# Designing a minibinder for Polysphondylium violaceum ADP-ribosylation factor

The target is ADP-ribosylation factor from Polysphondylium violaceum.

Target sequence: MSLQYIFNLVGDFINKIYSLFEGTKDAKIAMIGLDNAGKTTLLYKLKLGEVVTTIPTIGFNVETVEYKNLNFTVFDVGGQERLRVLWRHYFEGVKAIIYLIDSSDLERVNETKEELMKVLENDTLRDATLLIYANKQDNPHALTVSQLADRLDLHSIKNRKWFIQPAIATQGIGMYEGLEWLSKSLKESK

Starting binder sequence: ESPMIRRIKNAIRQFVRENRGTEAIQELKTELEQLADAYEKAGRLLIADPVRRFAAYVEELRNQ

Structure prediction before any mutation:
């Protein structure tokens, strides 16, 4: 086993990351979750550091972040239900949903289940692929992905590709694996 | 865990096993850290984070 062989494998991995979403022209991705689920950390880890805020001052948080051929609409659900009619404006053309969950926040599991189901019932998002990040898995109280799948009734989802990825966004753990699945899923949906 | 990440970790494990007690293990760790530093400086955290974890894995195996 040589140093060169290991670095050839690492180079192949790096090239794979650069090729993520190749052929996914101008993909629009909705990043959704309760507050404190880790959305800002995930964006930072993806090198989505430039935020283009297009929100009028109307009492809800929507951020649009552009990076190369990707357009992320970051949406903080909860407490804004009367403004749900504006979702069509922000979600039009969305190909994928990234839903973030704080796996350690047991008190809000039912709340995040309710918000996820509202997202999945939205007609504008009907055909979007669903990637769930079960974030904060470094917390010893975090629910496993199997426990979250049961609590959120994920196996009842029938007409949509979905995947749940354990993650520690602050450490970048699970990020590549989730994006790899999402990239493959988007290519298969064309 | 990605098959590519698993393959790299397996290669690192074999390398450390074959080179235990030599300077080659420190060389591998140092070069992975330098690579992670370069990508972090370039703002490529999606690359830098797992590369840095490979370096940490080298050290973990050396201490076993």
């Amino acid at each position: 086993m040589s140093l060169q062989y290991i670095f050839n494998l690492v180079g192949d991995f790096i090239n794979k990351i650069y090729s993520l979403f190749e052929g996914t022209k101008d993909a629009k991705i909705a990043m959704i979750g309760l507050d404190n689920a880790g959305k800002t950390t995930l964006l930072y880890k993806l090198k989505l550091g430039e935020v283009v805020t297009t929100i009028p001052t109307i009492g809800f948080n929507v951020e649009t972040v552009e990076y190369k051929n990707l357009n992320f609409t970051v949406f903080d659900v909860g407490g804004q239900e009367r403004l749900r009619v504006l979702w069509r404006h922000y979600f039009e053309g969305v190909k994928a949903i990234i839903y973030l969950i704080d796996s350690s926040d047991l008190e809000r599991v039912n709340e995040t289940k309710e918000e996820l189901m509202k997202v999945l019932e939205n007609d504008t998002l009907r055909d979007a692929t669903l990637l769930i990040y079960a974030n904060k898995q470094d917390n010893p109280h975090a629910l496993t992905v199997s426990q979250l799948a049961d609590r959120l009734d994920l196996h009842s989802i029938k007409n949509r590709k979905w995947f749940i990825q354990p993650a520690i966004a602050t450490q970048g753990i699970g990020m590549y694996e989730g994006l790899e699945w999402l990239s493959k899923s988007l290519k298969e949906s064309k | 865990e990605s098959p590519m990440i698993r393959r790299i970790k397996n290669a690192i494990r074999q390398f450390v096993r074959e080179n235990r007690g030599t300077e080659a293990i420190q060389e591998l760790k140092t070069e992975l850290e330098q690579l992670a530093d370069a990508y972090e400086k370039a703002g490529r955290l999606l690359i830098a984070d797992p590369v840095r974890r490979f370096a940490a894995y080298v050290e973990e195996l050396r201490n076993q």

Every structure and binding outcome here is computed rather than measured.

## Round 1: S2→R and L46→N

What do S2→R and L46→N do to the starting binder?

Predicted affinity is much lower, so the starting design remains the current lead. Binder S2 originally rests on target Y176, while binder L46 sits among target I17, L46, M175 and L179 and forms a backbone hydrogen bond with target K45. The variant cannot be placed reliably, so its contacts are unknown. Polar asparagine probably suits that greasy patch poorly, though either replacement could contribute.

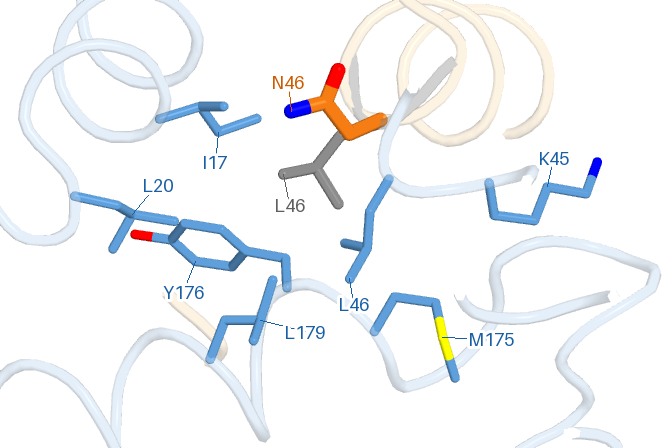
Binder L46→N, overlaid on the earlier pose near target I17, L46, M175 and L179, with the old side chain gray, the new one orange and target residues blue. Throughout, dashed lines are the polar contacts of just the one model drawn; the text counts only contacts that most of the models share.

## Round 2: E31→R and R53→N

How does the binder fare with E31→R and R53→N?

Predicted affinity increases greatly, and this becomes the current lead. On binder helix 2, R31 lies against target F7, as the glutamate did. On helix 3, the shorter N53 keeps a hydrogen bond to the target Q171 backbone but gives up arginine's bond to G172 and contact with I173. Binder L46 also loses target L46 and M175. These contacts do not explain the gain.

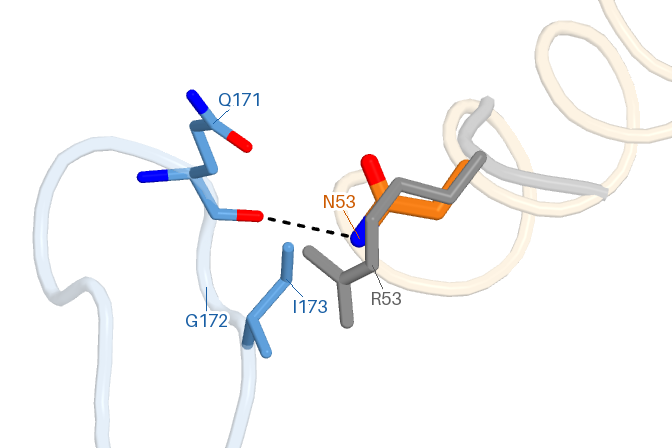
Binder R53→N beside target Q171, G172 and I173.

## Round 3: L46→F and P50→K

What follows from L46→F and P50→K, both in helix 3?

Predicted affinity decreases sharply, and neither is kept. Binder F46 retains target I17, exchanges L179 for target L46, M175 and Y176, and forms a backbone hydrogen bond with K45. Binder K50 meets target F13, as proline did. A charge beside that aromatic ring may be costly, or the larger F46 may fit awkwardly despite its wider reach.

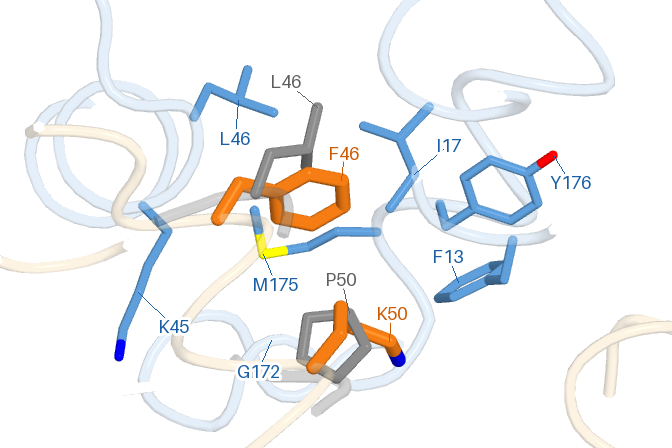
Binder L46→F and P50→K with target F13, I17, L46, M175 and Y176.

## Round 4: I12→F, L35→Q and D49→E

What if each helix takes a replacement, with I12→F, L35→Q and D49→E?

Predicted affinity is lower, and the current lead stands. Binder F12 still contacts target I6, Q35 only grazes the target F7 that leucine leaned on, and the longer E49 keeps the salt bridge to target K45 but loses Q171. Binder A11 and F15 also lose target Y5 and S2, respectively, so the extra bulk at position 12 may shift helix 1.

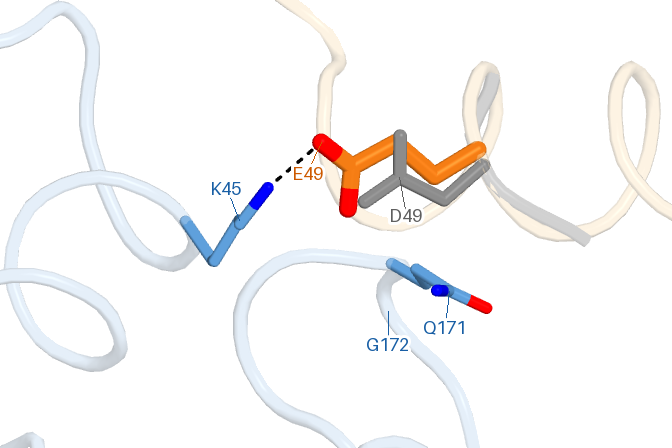
Binder D49→E near target K45, Q171 and G172.

## Round 5: I8→A, R31→Y and F54→T

Where do I8→A, R31→Y and F54→T leave the design?

Its predicted affinity decreases, so all three are dropped. Binder I8 on helix 1 spans target L9, V10 and F13, whereas alanine just brushes L9. Binder T54 loses the contact with target F13. Binder Y31 stays on target F7, but its neighbors L32 and L35 come away. Reduced cover of the target's hydrophobic helix is a plausible cause.

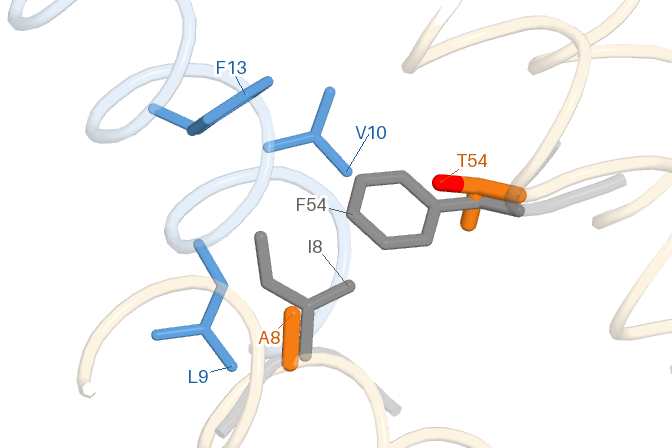
Binder I8→A and F54→T facing target L9, V10 and F13.

## Round 6: R7→D and L46→V

What is the effect of pairing R7→D with L46→V?

The pair has lower predicted affinity and is set aside. Binder R7 lies along target L9, which the short aspartate hardly reaches. Binder V46 makes a backbone hydrogen bond with target K45 but lacks leucine's contacts with I17 and L179. Lost nonpolar contact at either site could be responsible.

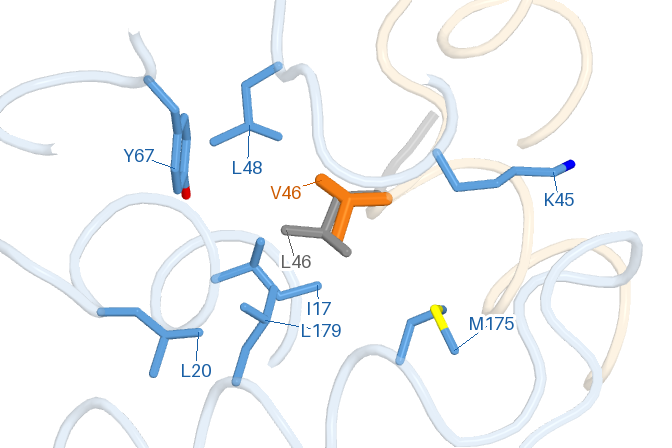
Binder L46→V with target I17, K45, M175 and L179.

## Round 7: S2→R, A11→M and R44→M

How do S2→R, A11→M and R44→M compare with the current lead?

Predicted affinity is lower, and none carries forward. In the binder's opening loop, R2 still touches target E177 but loses serine's backbone hydrogen bond to it and the contact with Y176. Binder M11 adds target L9 to M1 and Y5, while binder I12 loses target I6. Loop residue M44 gives up only a faint contact with target Y18, so the changes at positions 2 and 11 seem likelier causes.

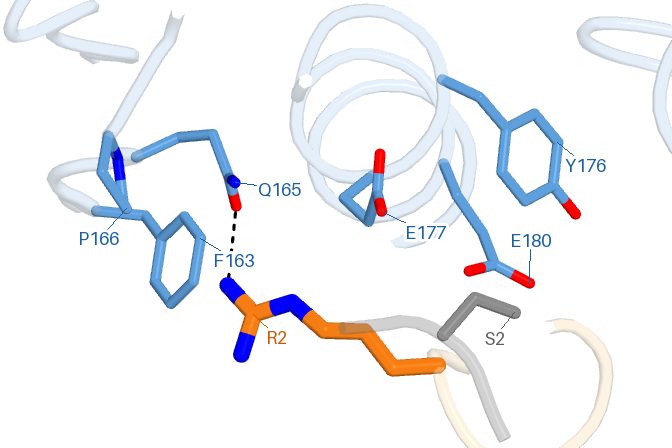
Binder S2→R near target Y176, E177 and E180.

## Round 8: E27→P and L35→F

What happens when helix 2 receives E27→P and L35→F?

Predicted affinity is about the same, and the current lead stays. Binder position 27 loosens its contact with target L3, and position 35 does likewise with F7, while binder V51 gains target I14. The original contacts may matter little, or the new one may compensate.

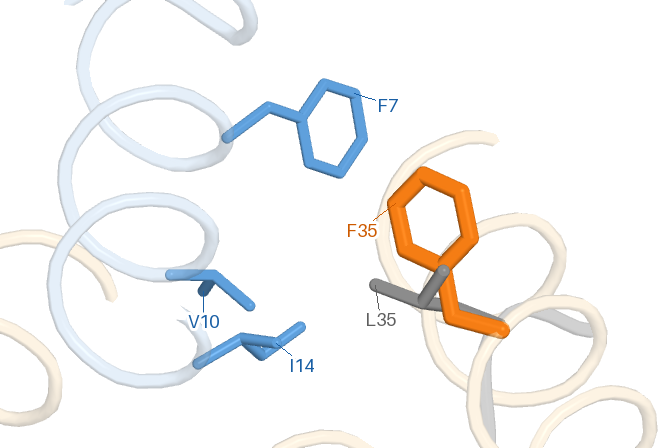
Binder L35→F beside target F7, V10 and I14.

## Round 9: A11→W, E18→M and F54→V

What comes of combining A11→W, E18→M and F54→V?

Predicted affinity is essentially unchanged, and the set is not adopted. The large W11 adds target S2 and I6 to alanine's M1 and Y5. Binder M18 rests against target M1 in place of a hydrogen bond to its backbone, while V54 and I8 both lose target F13. Gains around the tryptophan may offset these losses.

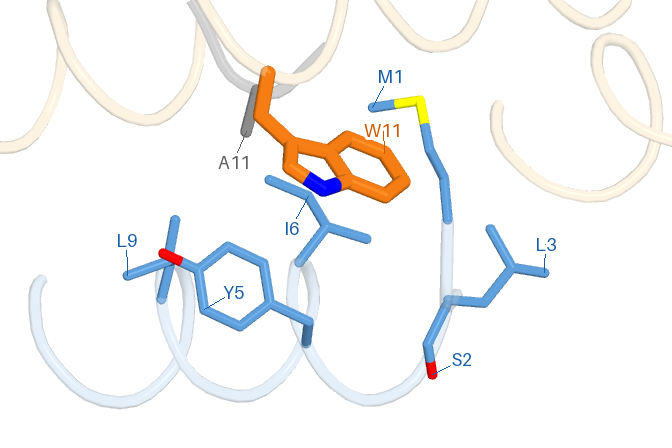
Binder A11→W among target M1, S2, Y5 and I6.

## Round 10: M4→A and R44→K

How does the design respond to M4→A and R44→K?

Predicted affinity is higher, and both enter the current lead. Early in helix 1, binder M4 contacts target D12, F13 and K16, whereas alanine touches only K16. Binder K44 keeps arginine's positive charge and marginal contact with target Y18. A small side chain at position 4 may let the helix settle more comfortably, though neither replacement is tested alone.

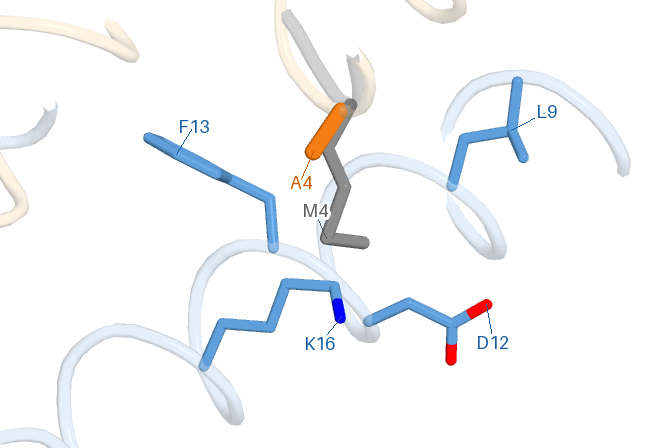
Binder M4→A opposite target D12, F13 and K16.

## Round 11: S2→M, I5→R and A11→L

What do S2→M, I5→R and A11→L bring?

They bring a large decrease in predicted affinity and are discarded. Binder M2 adds target F13 and K16 but loses the backbone hydrogen bond to E177. Binder R5 trades isoleucine's contact with target F13 for a salt bridge with E177. Binder L11 gains target L9, while I12 loses target I6 and F15 loses target M1 and S2. The new charge pair apparently cannot make up for disturbed packing along helix 1.

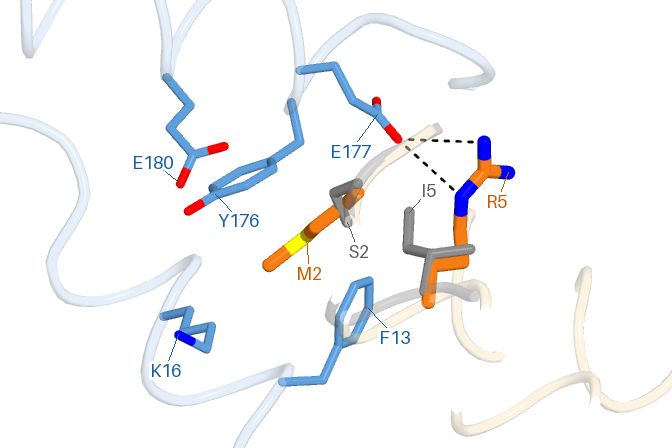
Binder S2→M and I5→R with target F13, K16, Y176 and E177.

## Round 12: A11→N, E18→K and L28→N

What results from A11→N, E18→K and L28→N?

Predicted affinity is far lower, leaving the current lead in place. Binder N11 keeps target Y5 but swaps M1 for L9, and K18 loses the hydrogen bond to the target M1 backbone. On helix 2, L28 covers target L3, I6 and F7, while asparagine reaches only L3. A polar amide on that hydrophobic surface is a likely contributor.

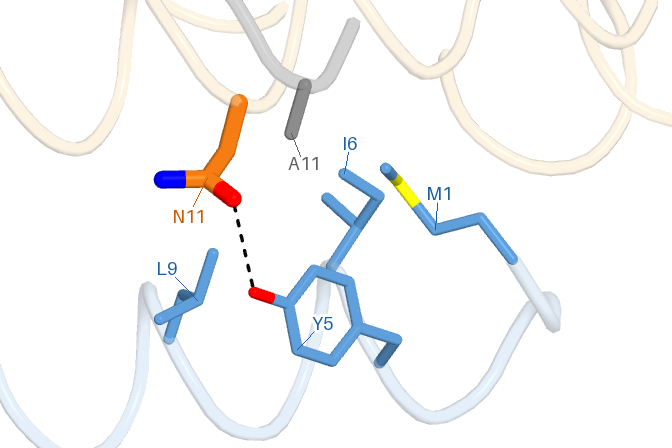
Binder A11→N near target M1, Y5 and L9.

## Round 13: L35→E, V51→L and F54→W

How do L35→E, V51→L and F54→W perform together?

Predicted affinity increases, making this the current lead. Binder W54 keeps phenylalanine's contact with target F13 and extends to V10. Binder E35 has only a glancing contact with target F7, and L51 skims target V10, where valine skimmed V10 and I14. The broader aromatic ring is a plausible source of the gain, but its effect is not isolated.

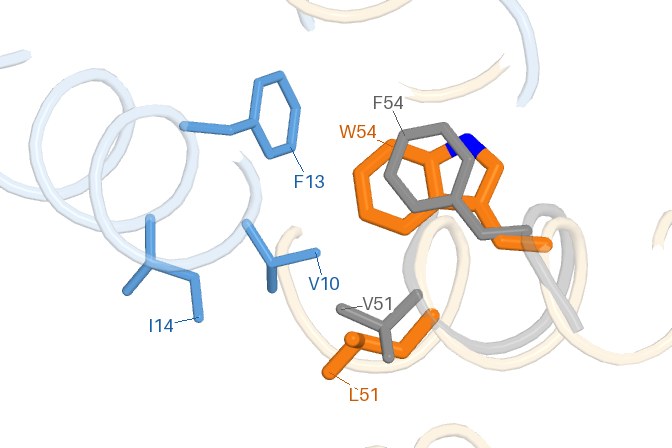
Binder F54→W and V51→L facing target V10, F13 and I14.

## Round 14: A4→G, R7→K and D49→F

What changes with A4→G, R7→K and D49→F?

Predicted affinity decreases steeply, and none is retained. Binder F49 still lies against target K45, Q171 and G172 but cannot form aspartate's salt bridge with K45. Binder G4 loses target K16, while K7 meets target L9 more fully than arginine did. The missing charge pair and glycine's tendency to destabilize helices could both matter.

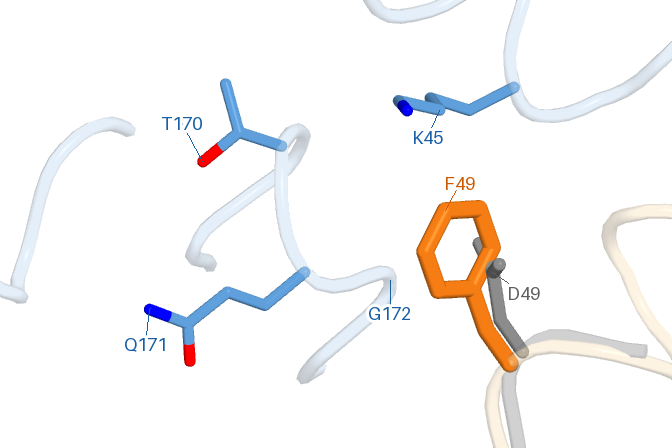
Binder D49→F beside target K45, Q171 and G172.

## Round 15: L51→F and W54→I

What if helix 3 carries L51→F and W54→I?

Predicted affinity is lower, so the current lead holds. Binder F51 goes from leucine's light touch to firm contact with target V10 and I14, but I54 keeps only V10 and loses F13. Binder I8 also loses target F13, although A4 gains it, and Y39 loses target I14. A ring at position 51 seems not to substitute for one at 54.

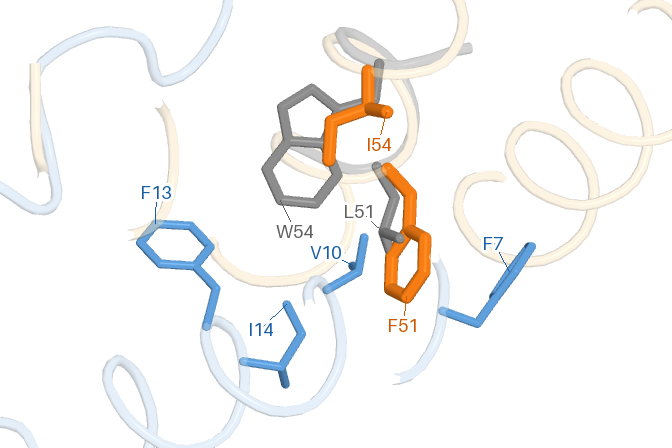
Binder L51→F and W54→I with target V10, F13 and I14.

## Round 16: A4→L and I5→V

How do A4→L and I5→V in helix 1 turn out?

Predicted affinity decreases, and the pair is not kept. Binder L4 reaches target L9, D12 and F13 as well as K16, and V5 stays on target F13. However, binder I8 loses F13 and binder S2 no longer rests against target E177. Bulk at position 4 may displace its neighbors, consistent with round 10, though the shorter valine may contribute.

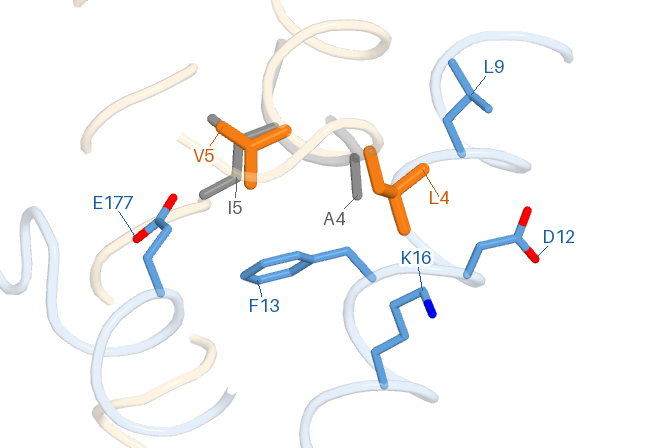
Binder A4→L and I5→V near target L9, D12, F13 and K16.

## What this target wants from a binder

The best design comes from round 13. It carries M4→A, E31→R, L35→E, R44→K, V51→L, R53→N and F54→W, and its predicted affinity is much higher than the starting binder's.

Final binder sequence: ESPAIRRIKNAIRQFVRENRGTEAIQELKTRLEQEADAYEKAGKLLIADPLRNWAAYVEELRNQ

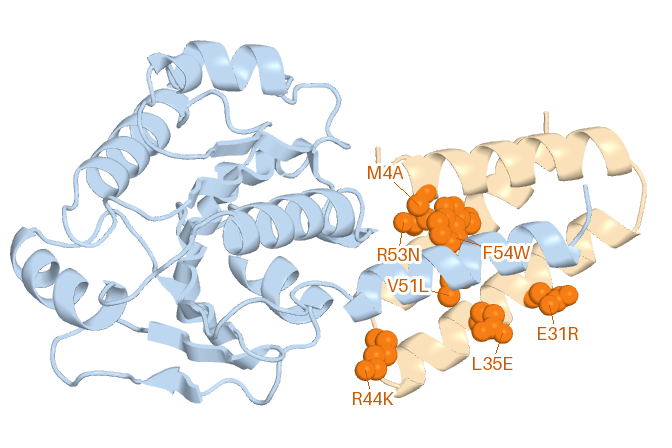
The final complex, with the target pale blue, the binder pale orange and side chains that differ from the start as orange spheres.

The predictions favor hydrophobic cover along the target's N-terminal helix. Binder I12, F15, L28 and L32 surround target L3, I6 and F7. Binder I5, I8, P50 and a broad aromatic W54 gather around target V10 and F13, and binder I47 meets target I14, I17 and Y18. Leucine is preferred at binder position 46, against target L179.

Around this core, the favored designs keep acidic D49 paired with target K45, small S2 against target Y176 and E177, and N53 bonded to the target Q171 backbone, together with R31 on target F7. Alanine is favored at binder position 4, while position 35 appears tolerant of different side chains.

Because replacements always come in groups, these individual preferences are inferences. With that caution, the predictions argue against polar or charged residues at binder positions 5, 28, 46 and 50, shrinking I8, enlarging S2, and removing the charge at 49. They also give no consistent reward for added bulk, since a larger side chain often gains contacts while its neighbors lose theirs.